# Point mutations in a minibinder against a YdeI/OmpD-associated family protein

The binder covers a surface of helices and adjoining loops on its target, a bacterial YdeI/OmpD-associated family protein. This surface is chemically mixed, with charged, polar, aromatic and aliphatic side chains.

Target sequence: MSSDESDRSRLTRDIHAMPDDIRQALSTRGVMEAYRRRPPYQQNDYVGWITRAKLPATRARRLAQMLDELERGGIYMHMTWHGER

Starting sequence of the 87-residue helical minibinder: SELNDREEDAAGRAARRVLHRVADRLAGTGDVEAVRRMIREEVGKLTLAEREVMERVFREEARYNGELGETLLSFFREVFDAKKRSQ

The predicted pose of the binder on its target:
């Protein structure tokens, strides 16, 4: 009982809030729908990974990689991924 | 974290390659012993900071991929706890 409520709350709150720069980049590149179709673990990992960058240049490079992988499809963090379509 | 951004990226890529490989093996064959051996071998190559990155990668998988993800995380933690005791 309490674990079910905690799991639901944790799942809802554990998805990273999307920073404005990432949201705008997804929209500008036209890949927001592709992003939303990814499994939640990929969404969470992408945003966390970009946000953990210590250098601005690294943040930009990680963001560009996510956008490219979403645009091409079938790729996640340099690996082939088959769950999309 | 003790890793700079470049080191974190390299550790993350390596961790995800391991995760993908062991998940495929477990889902495709059910060979639990091979999967445990694969994880043990890969963890043995890593510094503590790199193991922490791998744990994060496996934990994200478990959070959203149910029984398979939880199984792989448990195998990782078996190995990780054993390595801590031997150090």
């Amino acid at each position: 009982m309490s674990s079910d409520e905690s799991d639901r709350s944790r799942l809802t709150r554990d998805i990273h809030a999307m920073p404005d720069d990432i949201r705008q980049a997804l929209s500008t590149r036209g890949v927001m729908e592709a992003y939303r179709r990814r499994p939640p673990y990929q969404q969470n990992d992408y945003v966390g990974w970009i946000t953990r960058a210590k250098l601005p240049a690294t943040r930009a490079r990680r963001l560009a990689q996510m956008l490219d992988e979403l645009e091409r499809g079938g790729i996640y963090m340099h690996m082939t991924w088959h769950g999309e379509r | 974290s003790e890793l700079n951004d470049r080191e974190e990226d390299a550790a993350g890529r390596a961790a995800r390659r391991v995760l993908h490989r062991v998940a495929d093996r477990l889902a495709g064959t059910g060979d639990v012993e091979a999967v445990r051996r694969m994880i043990r071998e890969e963890v043995g190559k890593l510094t503590l900071a790199e193991r922490e990155v791998m744990e994060r990668v496996f934990r994200e998988e478990a959070r959203y991929n149910g029984e398979l993800g939880e199984t792989l995380l448990s195998f990782f933690r078996e190995v990780f706890d054993a390595k801590k005791r031997s150090q």

All structures and binding outcomes here are computed predictions, with no experimental measurement behind them. Each design places one binder mutation in the best design so far, initially the starting design.

## Design 1. D to L at position 5

Leucine replaces an aspartate in helix 1. The starting design cannot be placed reliably on the target, so binder D5 has no assignable partners. Predicted affinity decreases relative to the start. The variant's placement is also uncertain, and contacts cannot explain the decline.

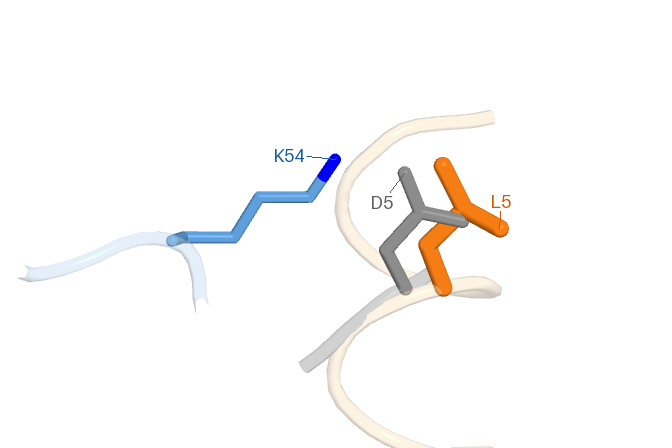
D to L at position 5, with the old side chain in gray, the new one in orange and target K54 in blue. The close-ups each come from a single predicted structure, whose polar contacts are dashed; the text goes by what most predictions agree on, which may be fewer bonds.

## Design 2. R to Y at position 16

An aromatic ring replaces binder R16 in helix 1, whose contacts are likewise undefined. It would seem that the mutation leaves predicted affinity lower. No dependable structure shows what the tyrosine touches, and arginine is kept.

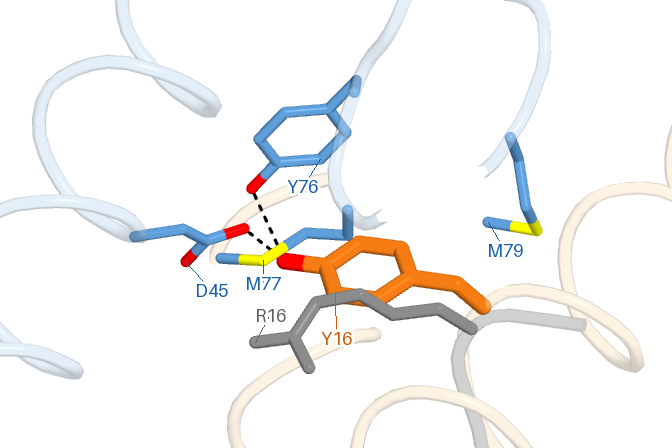
R to Y at position 16, with target D45, Y76, M77 and M79.

## Design 3. R to M at position 16

The same arginine becomes methionine, which is flexible but uncharged. Placed in the starting design, this mutation shifts modelled binding unfavorably. Contacts remain unresolved, although the two substitutions together suggest that arginine's charge or reach is useful here.

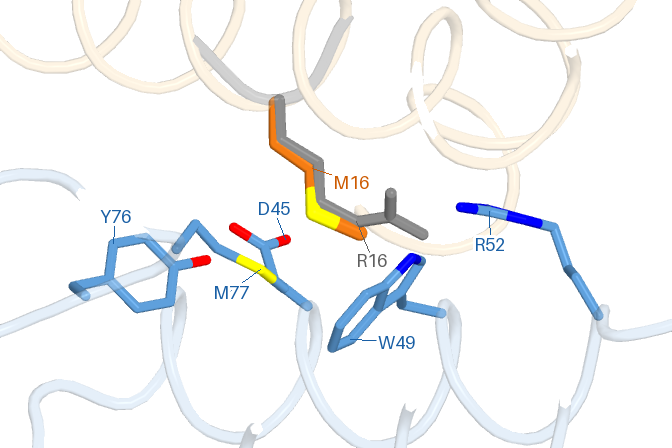
R to M at position 16, with target D45, W49, R52, Y76 and M77.

## Design 4. E to I at position 8

Binder E8 in helix 1, with no established partners, gives way to a branched hydrophobic residue. In this model, the mutation appears to leave the binder worse at binding. The complex is too uncertain to supply a reason, and glutamate stays.

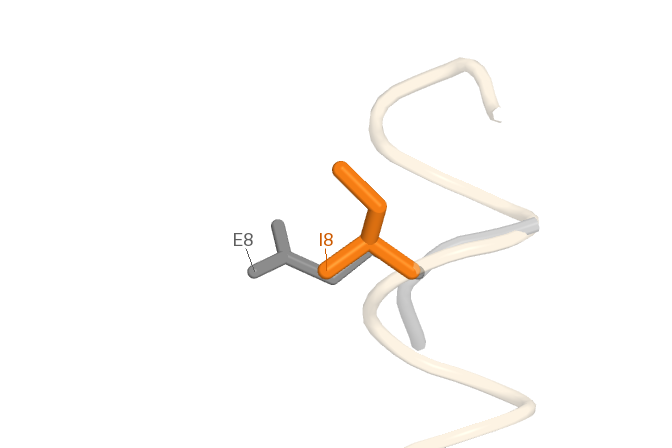
E to I at position 8, with no target residue near enough to be drawn.

## Design 5. Y to F at position 64

This mutation removes the hydroxyl from binder Y64 in helix 3, whose contacts are unknown in the starting design. Benchmarked against that design, the variant ranks about equally for predicted binding and is not adopted. Its placement remains unsettled, and the hydroxyl seems to matter little in this background.

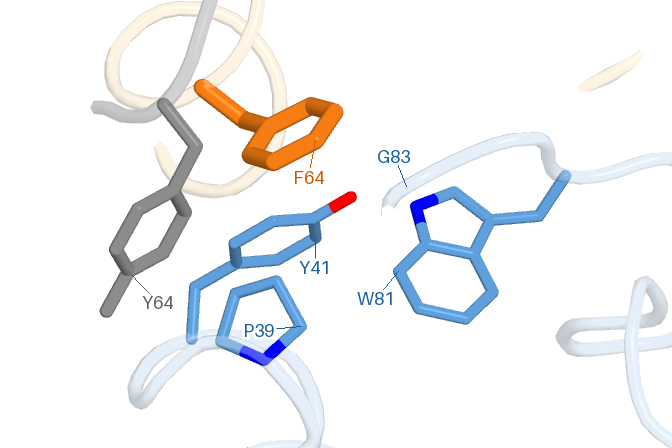
Y to F at position 64, with target P39, Y41, W81 and G83.

## Design 6. Y to A at position 64

Alanine removes the entire ring of the same tyrosine. Predicted affinity is roughly maintained, and tyrosine stays. Because neither design docks convincingly, the result says little about the ring's role in a well-formed interface.

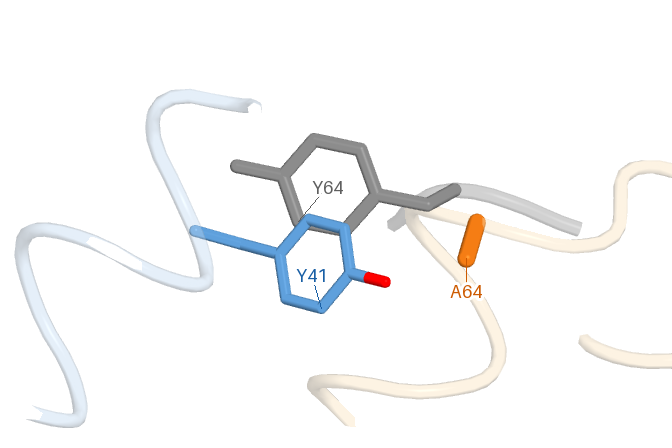
Y to A at position 64, with target Y41.

## Design 7. F to R at position 80

A positive charge replaces binder F80 in helix 4, another residue without assignable contacts. The mutation would seem to leave computed affinity about where it was. No clear binding arrangement emerges to explain this, and the change is set aside.

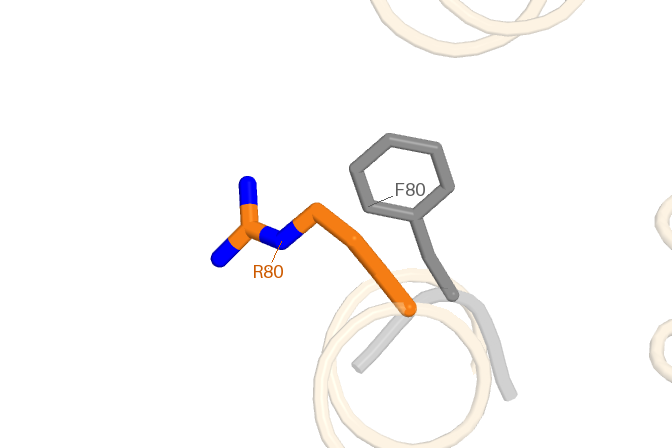
F to R at position 80, with no target residue near enough to be drawn.

## Design 8. D to L at position 9

Leucine removes the charge of binder D9 in helix 1, whose partners are undetermined. Introduced into the starting design, it shifts predicted binding unfavorably. The leucine's contacts are equally uncertain and offer no explanation.

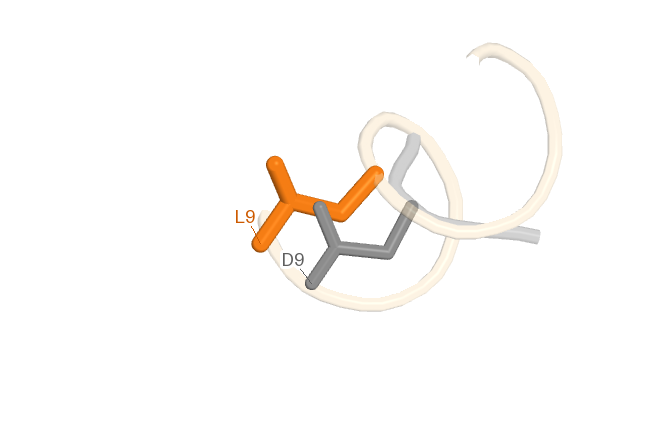
D to L at position 9, with no target residue near enough to be drawn.

## Design 9. E to N at position 60

A shorter, neutral amide replaces binder E60 in helix 3, which has no defined contacts. In this model, the mutation appears to leave the binder far better at binding, and the variant becomes the best design so far.

The complex now has an interpretable structure, in which binder N60 hydrogen-bonds to target N44 and to the backbone of target Y41. Asparagine can both donate and accept hydrogen bonds, whereas charged glutamate only accepts them, which may explain the better fit. Removing a negative charge near target D45 could also help.

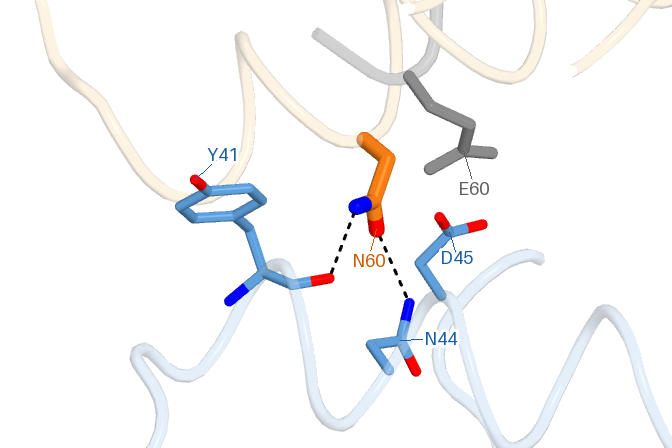
E to N at position 60, with target Y41, N44 and D45.

## Design 10. H to Y at position 20

With N60 carried forward, tyrosine replaces binder H20, a helix 1 residue that makes no consistent contact with the target. Benchmarked against the best design so far, the variant ranks far lower for predicted binding.

The tyrosine rests against target M79, and binder R16 no longer lies close to the like charge of target R52. Both changes look benign, so the contacts do not explain the loss.

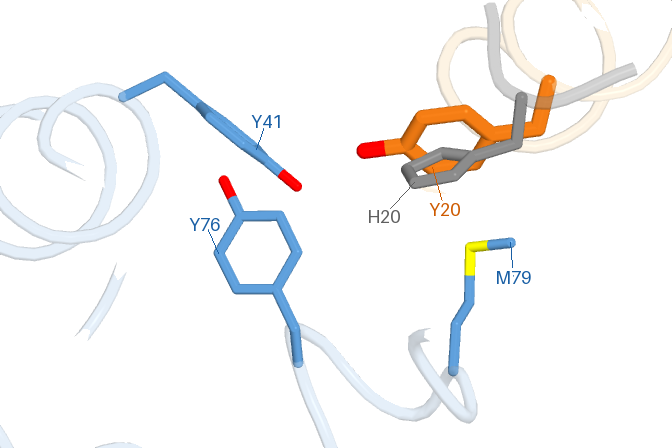
H to Y at position 20, with target Y41, Y76 and M79.

## Design 11. D to I at position 9

Binder D9 now lies against target W49, hydrogen-bonds to it and forms a salt bridge with target R62. Following its replacement by isoleucine, predicted affinity decreases sharply.

The binder no longer has a reliable placement. A hydrocarbon side chain can make neither polar interaction, a likely cause that also fits the earlier leucine result.

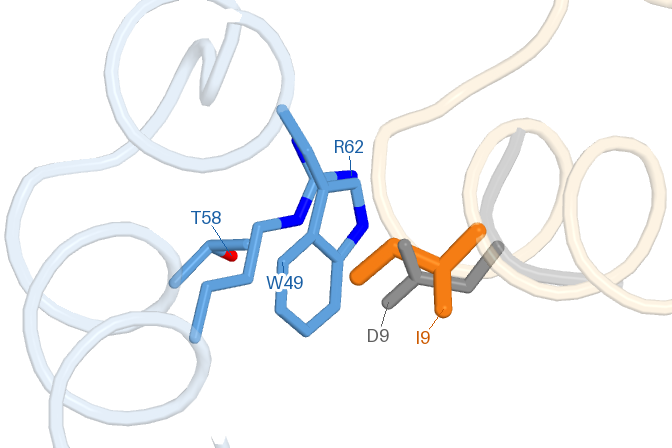
D to I at position 9, overlaid on the earlier complex, with target W49, T58 and R62.

## Design 12. E to W at position 8

Tryptophan replaces binder E8, which forms salt bridges with target R52 and R62. It would seem that this leaves predicted affinity much lower.

The docking becomes uncertain, so new contacts cannot be assigned. Like isoleucine before it, tryptophan lacks the negative charge that these arginines probably favor.

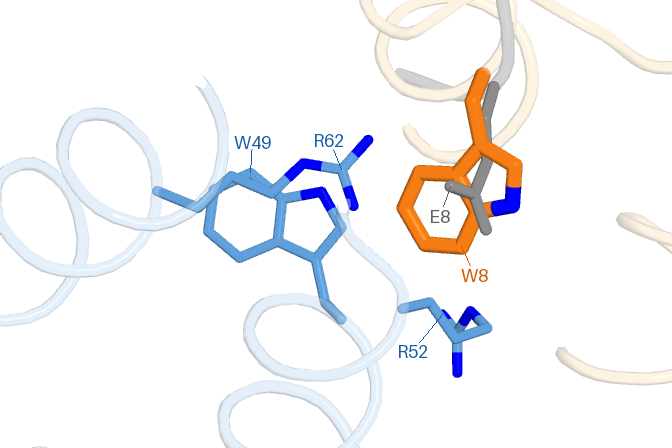
E to W at position 8, overlaid on the earlier complex, with target W49, R52 and R62.

## Design 13. R to F at position 13

Binder R13 in helix 1 touches target H78 and hydrogen-bonds to it. Phenylalanine at this position shifts modelled binding favorably, and the variant carrying F13 and N60 becomes the best design so far.

The ring nestles against target W49, M77 and H78. This broader packing on aromatic and sulfur-containing side chains plausibly outweighs the loss of both the hydrogen bond and a contact between binder R63 and target D14.

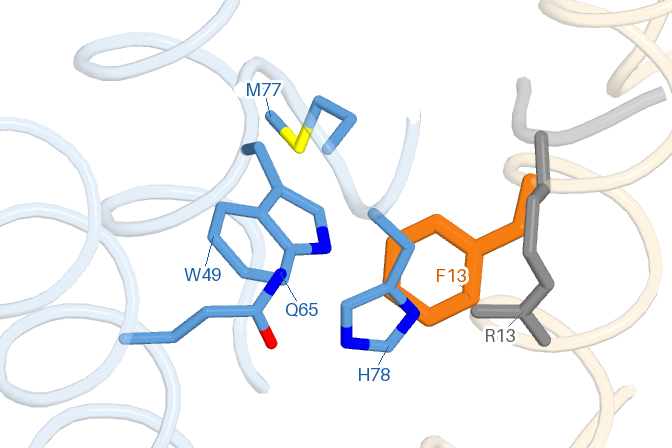
R to F at position 13, with target W49, Q65, M77 and H78.

## Design 14. E to W at position 8

Tryptophan is now tested alongside F13, in a binder where E8 still pairs with target R52 and R62. In this model, it appears to leave the binder far worse at binding.

This time the contacts can be read. The tryptophan leans on target R52, but both salt bridges are gone. Binder S1 loses its backbone hydrogen bond to target K54, and binder D5 loses contacts with target A53 and L55. A new salt bridge between binder D9 and target R61 apparently cannot compensate.

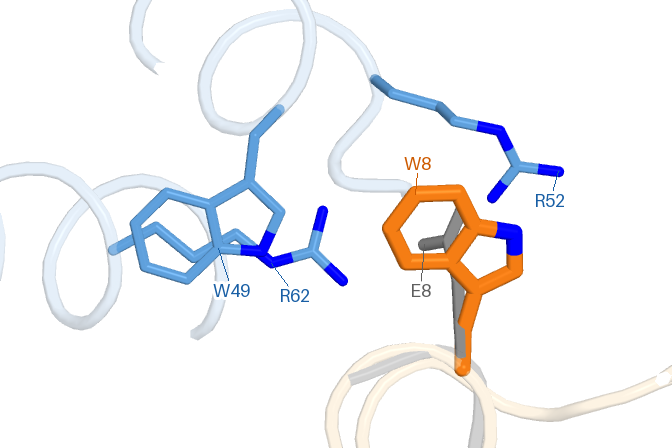
E to W at position 8, with target W49, R52 and R62.

## Design 15. D to I at position 9

Isoleucine is also revisited in the F13 background, where binder D9 retains its interactions with target W49 and R62. Against the best design so far, the variant ranks far lower for predicted binding.

Its position on the target is again unresolved. The added packing from binder F13 seems unable to substitute for the aspartate's polar bonds.

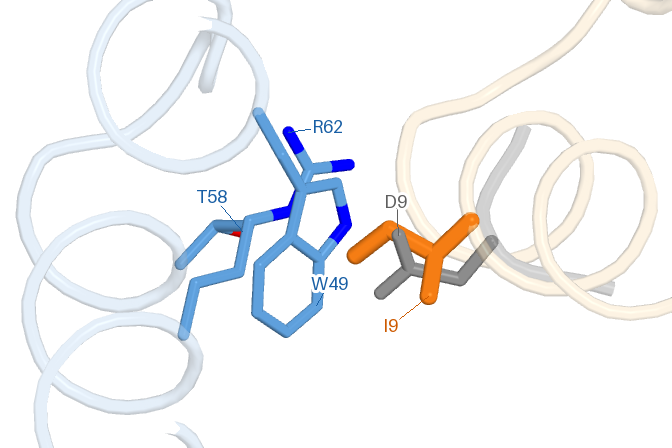
D to I at position 9, overlaid on the earlier complex, with target W49, T58 and R62.

## Design 16. R to Q at position 56

Binder R56 in helix 3 lies against target R52, bringing two positive charges together. Following mutation to neutral glutamine, predicted affinity decreases, and arginine is kept.

Glutamine still touches target R52, but binder E8 loses its salt bridge to that residue. Contacts from binder S1 to target K54 and from binder D5 to target A53 also disappear, while binder R6 comes up against the like charge of target R61. These wider changes may cost more than relieving the local repulsion gains.

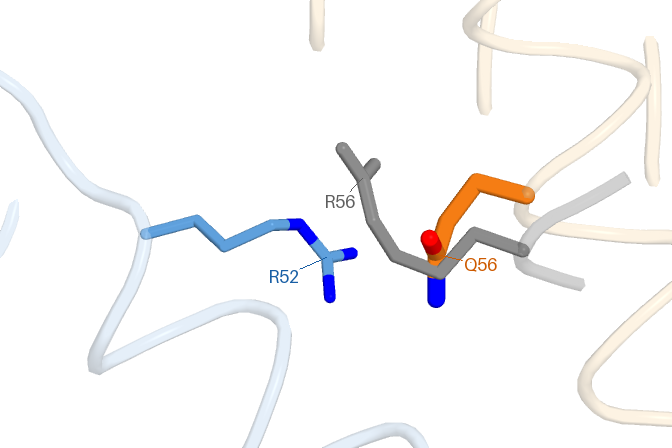
R to Q at position 56, with target R52.

## Design 17. F to I at position 13

A smaller, branched side chain replaces binder F13, which contacts target W49, M77 and H78. The mutation would seem to leave computed affinity lower, so phenylalanine stays.

Isoleucine reaches only target H78. As arginine also engages only that residue, the ring's advantage probably lies in spanning the whole patch, which hydrophobicity alone does not ensure.

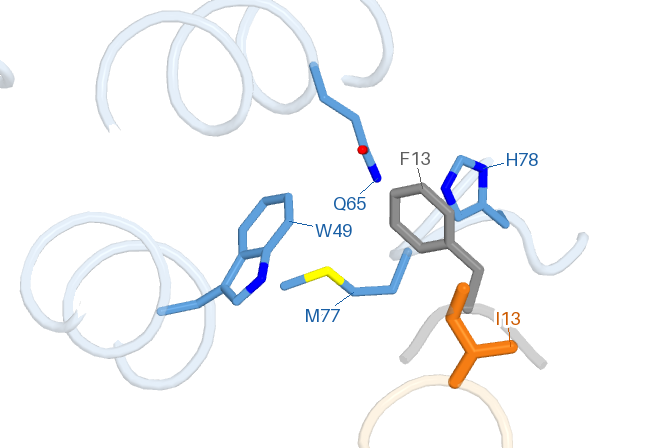
F to I at position 13, with target W49, Q65, M77 and H78.

## Design 18. D to H at position 5

Binder D5 sits against target A53, K54 and T58. It hydrogen-bonds to target T58 and the backbone of target K54 and L55, while its own backbone bonds to target R62. Histidine at this position shifts predicted binding very unfavorably.

The variant cannot be positioned with any certainty. A compact carboxylate suits the backbone amides of a loop leading into a helix, and neither histidine nor the earlier leucine is likely to reproduce that arrangement.

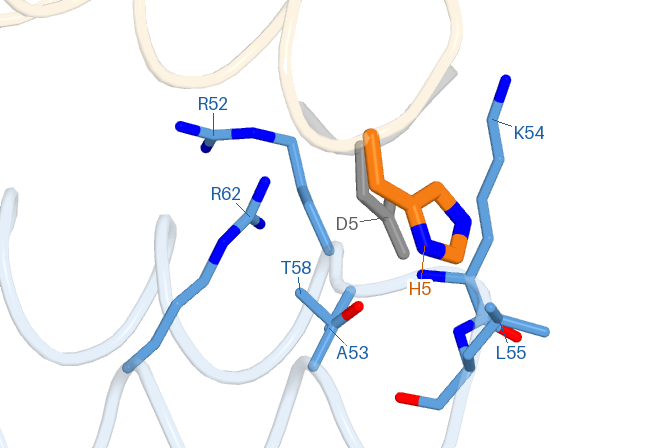
D to H at position 5, overlaid on the earlier complex, with target R52, A53, K54, L55, T58 and R62.

## Design 19. E to F at position 61

Phenylalanine replaces binder E61 in helix 3, which only grazes target Y41. In this model, the mutation appears to leave the binder better at binding, and it is retained.

The new ring lies against target Y41, and binder H20 gains a hydrogen bond to the same tyrosine. Fuller engagement of this residue probably outweighs the contacts lost between binder S1 and target K54 and between binder R16 and target M79.

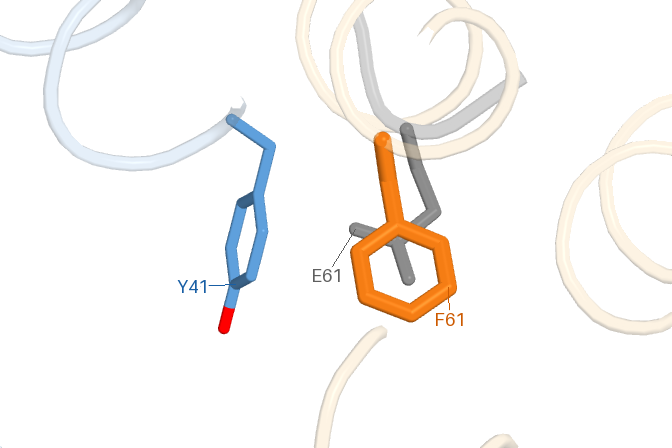
E to F at position 61, with target Y41.

## The final design and what the predictions favor

Design 19 is the best overall, combining E to N at position 60, R to F at position 13 and E to F at position 61. It ranks far above the start for predicted binding, and its interface is modelled with confidence.

Final sequence: SELNDREEDAAGFAARRVLHRVADRLAGTGDVEAVRRMIREEVGKLTLAEREVMERVFRNFARYNGELGETLLSFFREVFDAKKRSQ

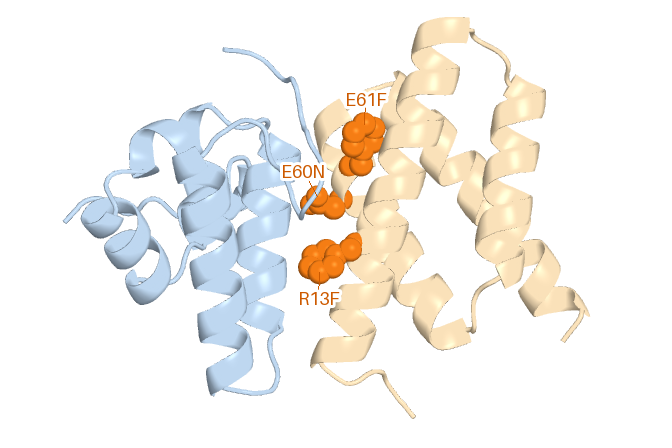
The final complex, with the target in pale blue, the binder in pale orange and the side chains that differ from the start as orange spheres.

The predictions favor acidic side chains early in binder helix 1, facing the target's basic region. Binder D5 engages the target loop around K54, binder E8 pairs with target R52 and R62, and binder D9 links target W49 and R62. Further along, phenylalanine is preferred at binder position 13, where it spans target W49, M77 and H78.

Around target Y41 and N44, the predictions favor a short neutral amide at binder position 60 and an aromatic ring at 61. Binder H20 adds a hydrogen bond to target Y41, and binder R16 pairs with target D45. Binder Y64 covers target P40, Y41 and N44, although its importance in the final interface is untested.

The changes to avoid, according to these models, are hydrophobic or bulky replacements for the acids at binder positions 5, 8 and 9, isoleucine at 13, tyrosine at 20, and the neutral substitutions tried at 16 and 56. Added rings are predicted to help where they pack against the target's aromatic side chains while leaving the binder's acidic anchors intact.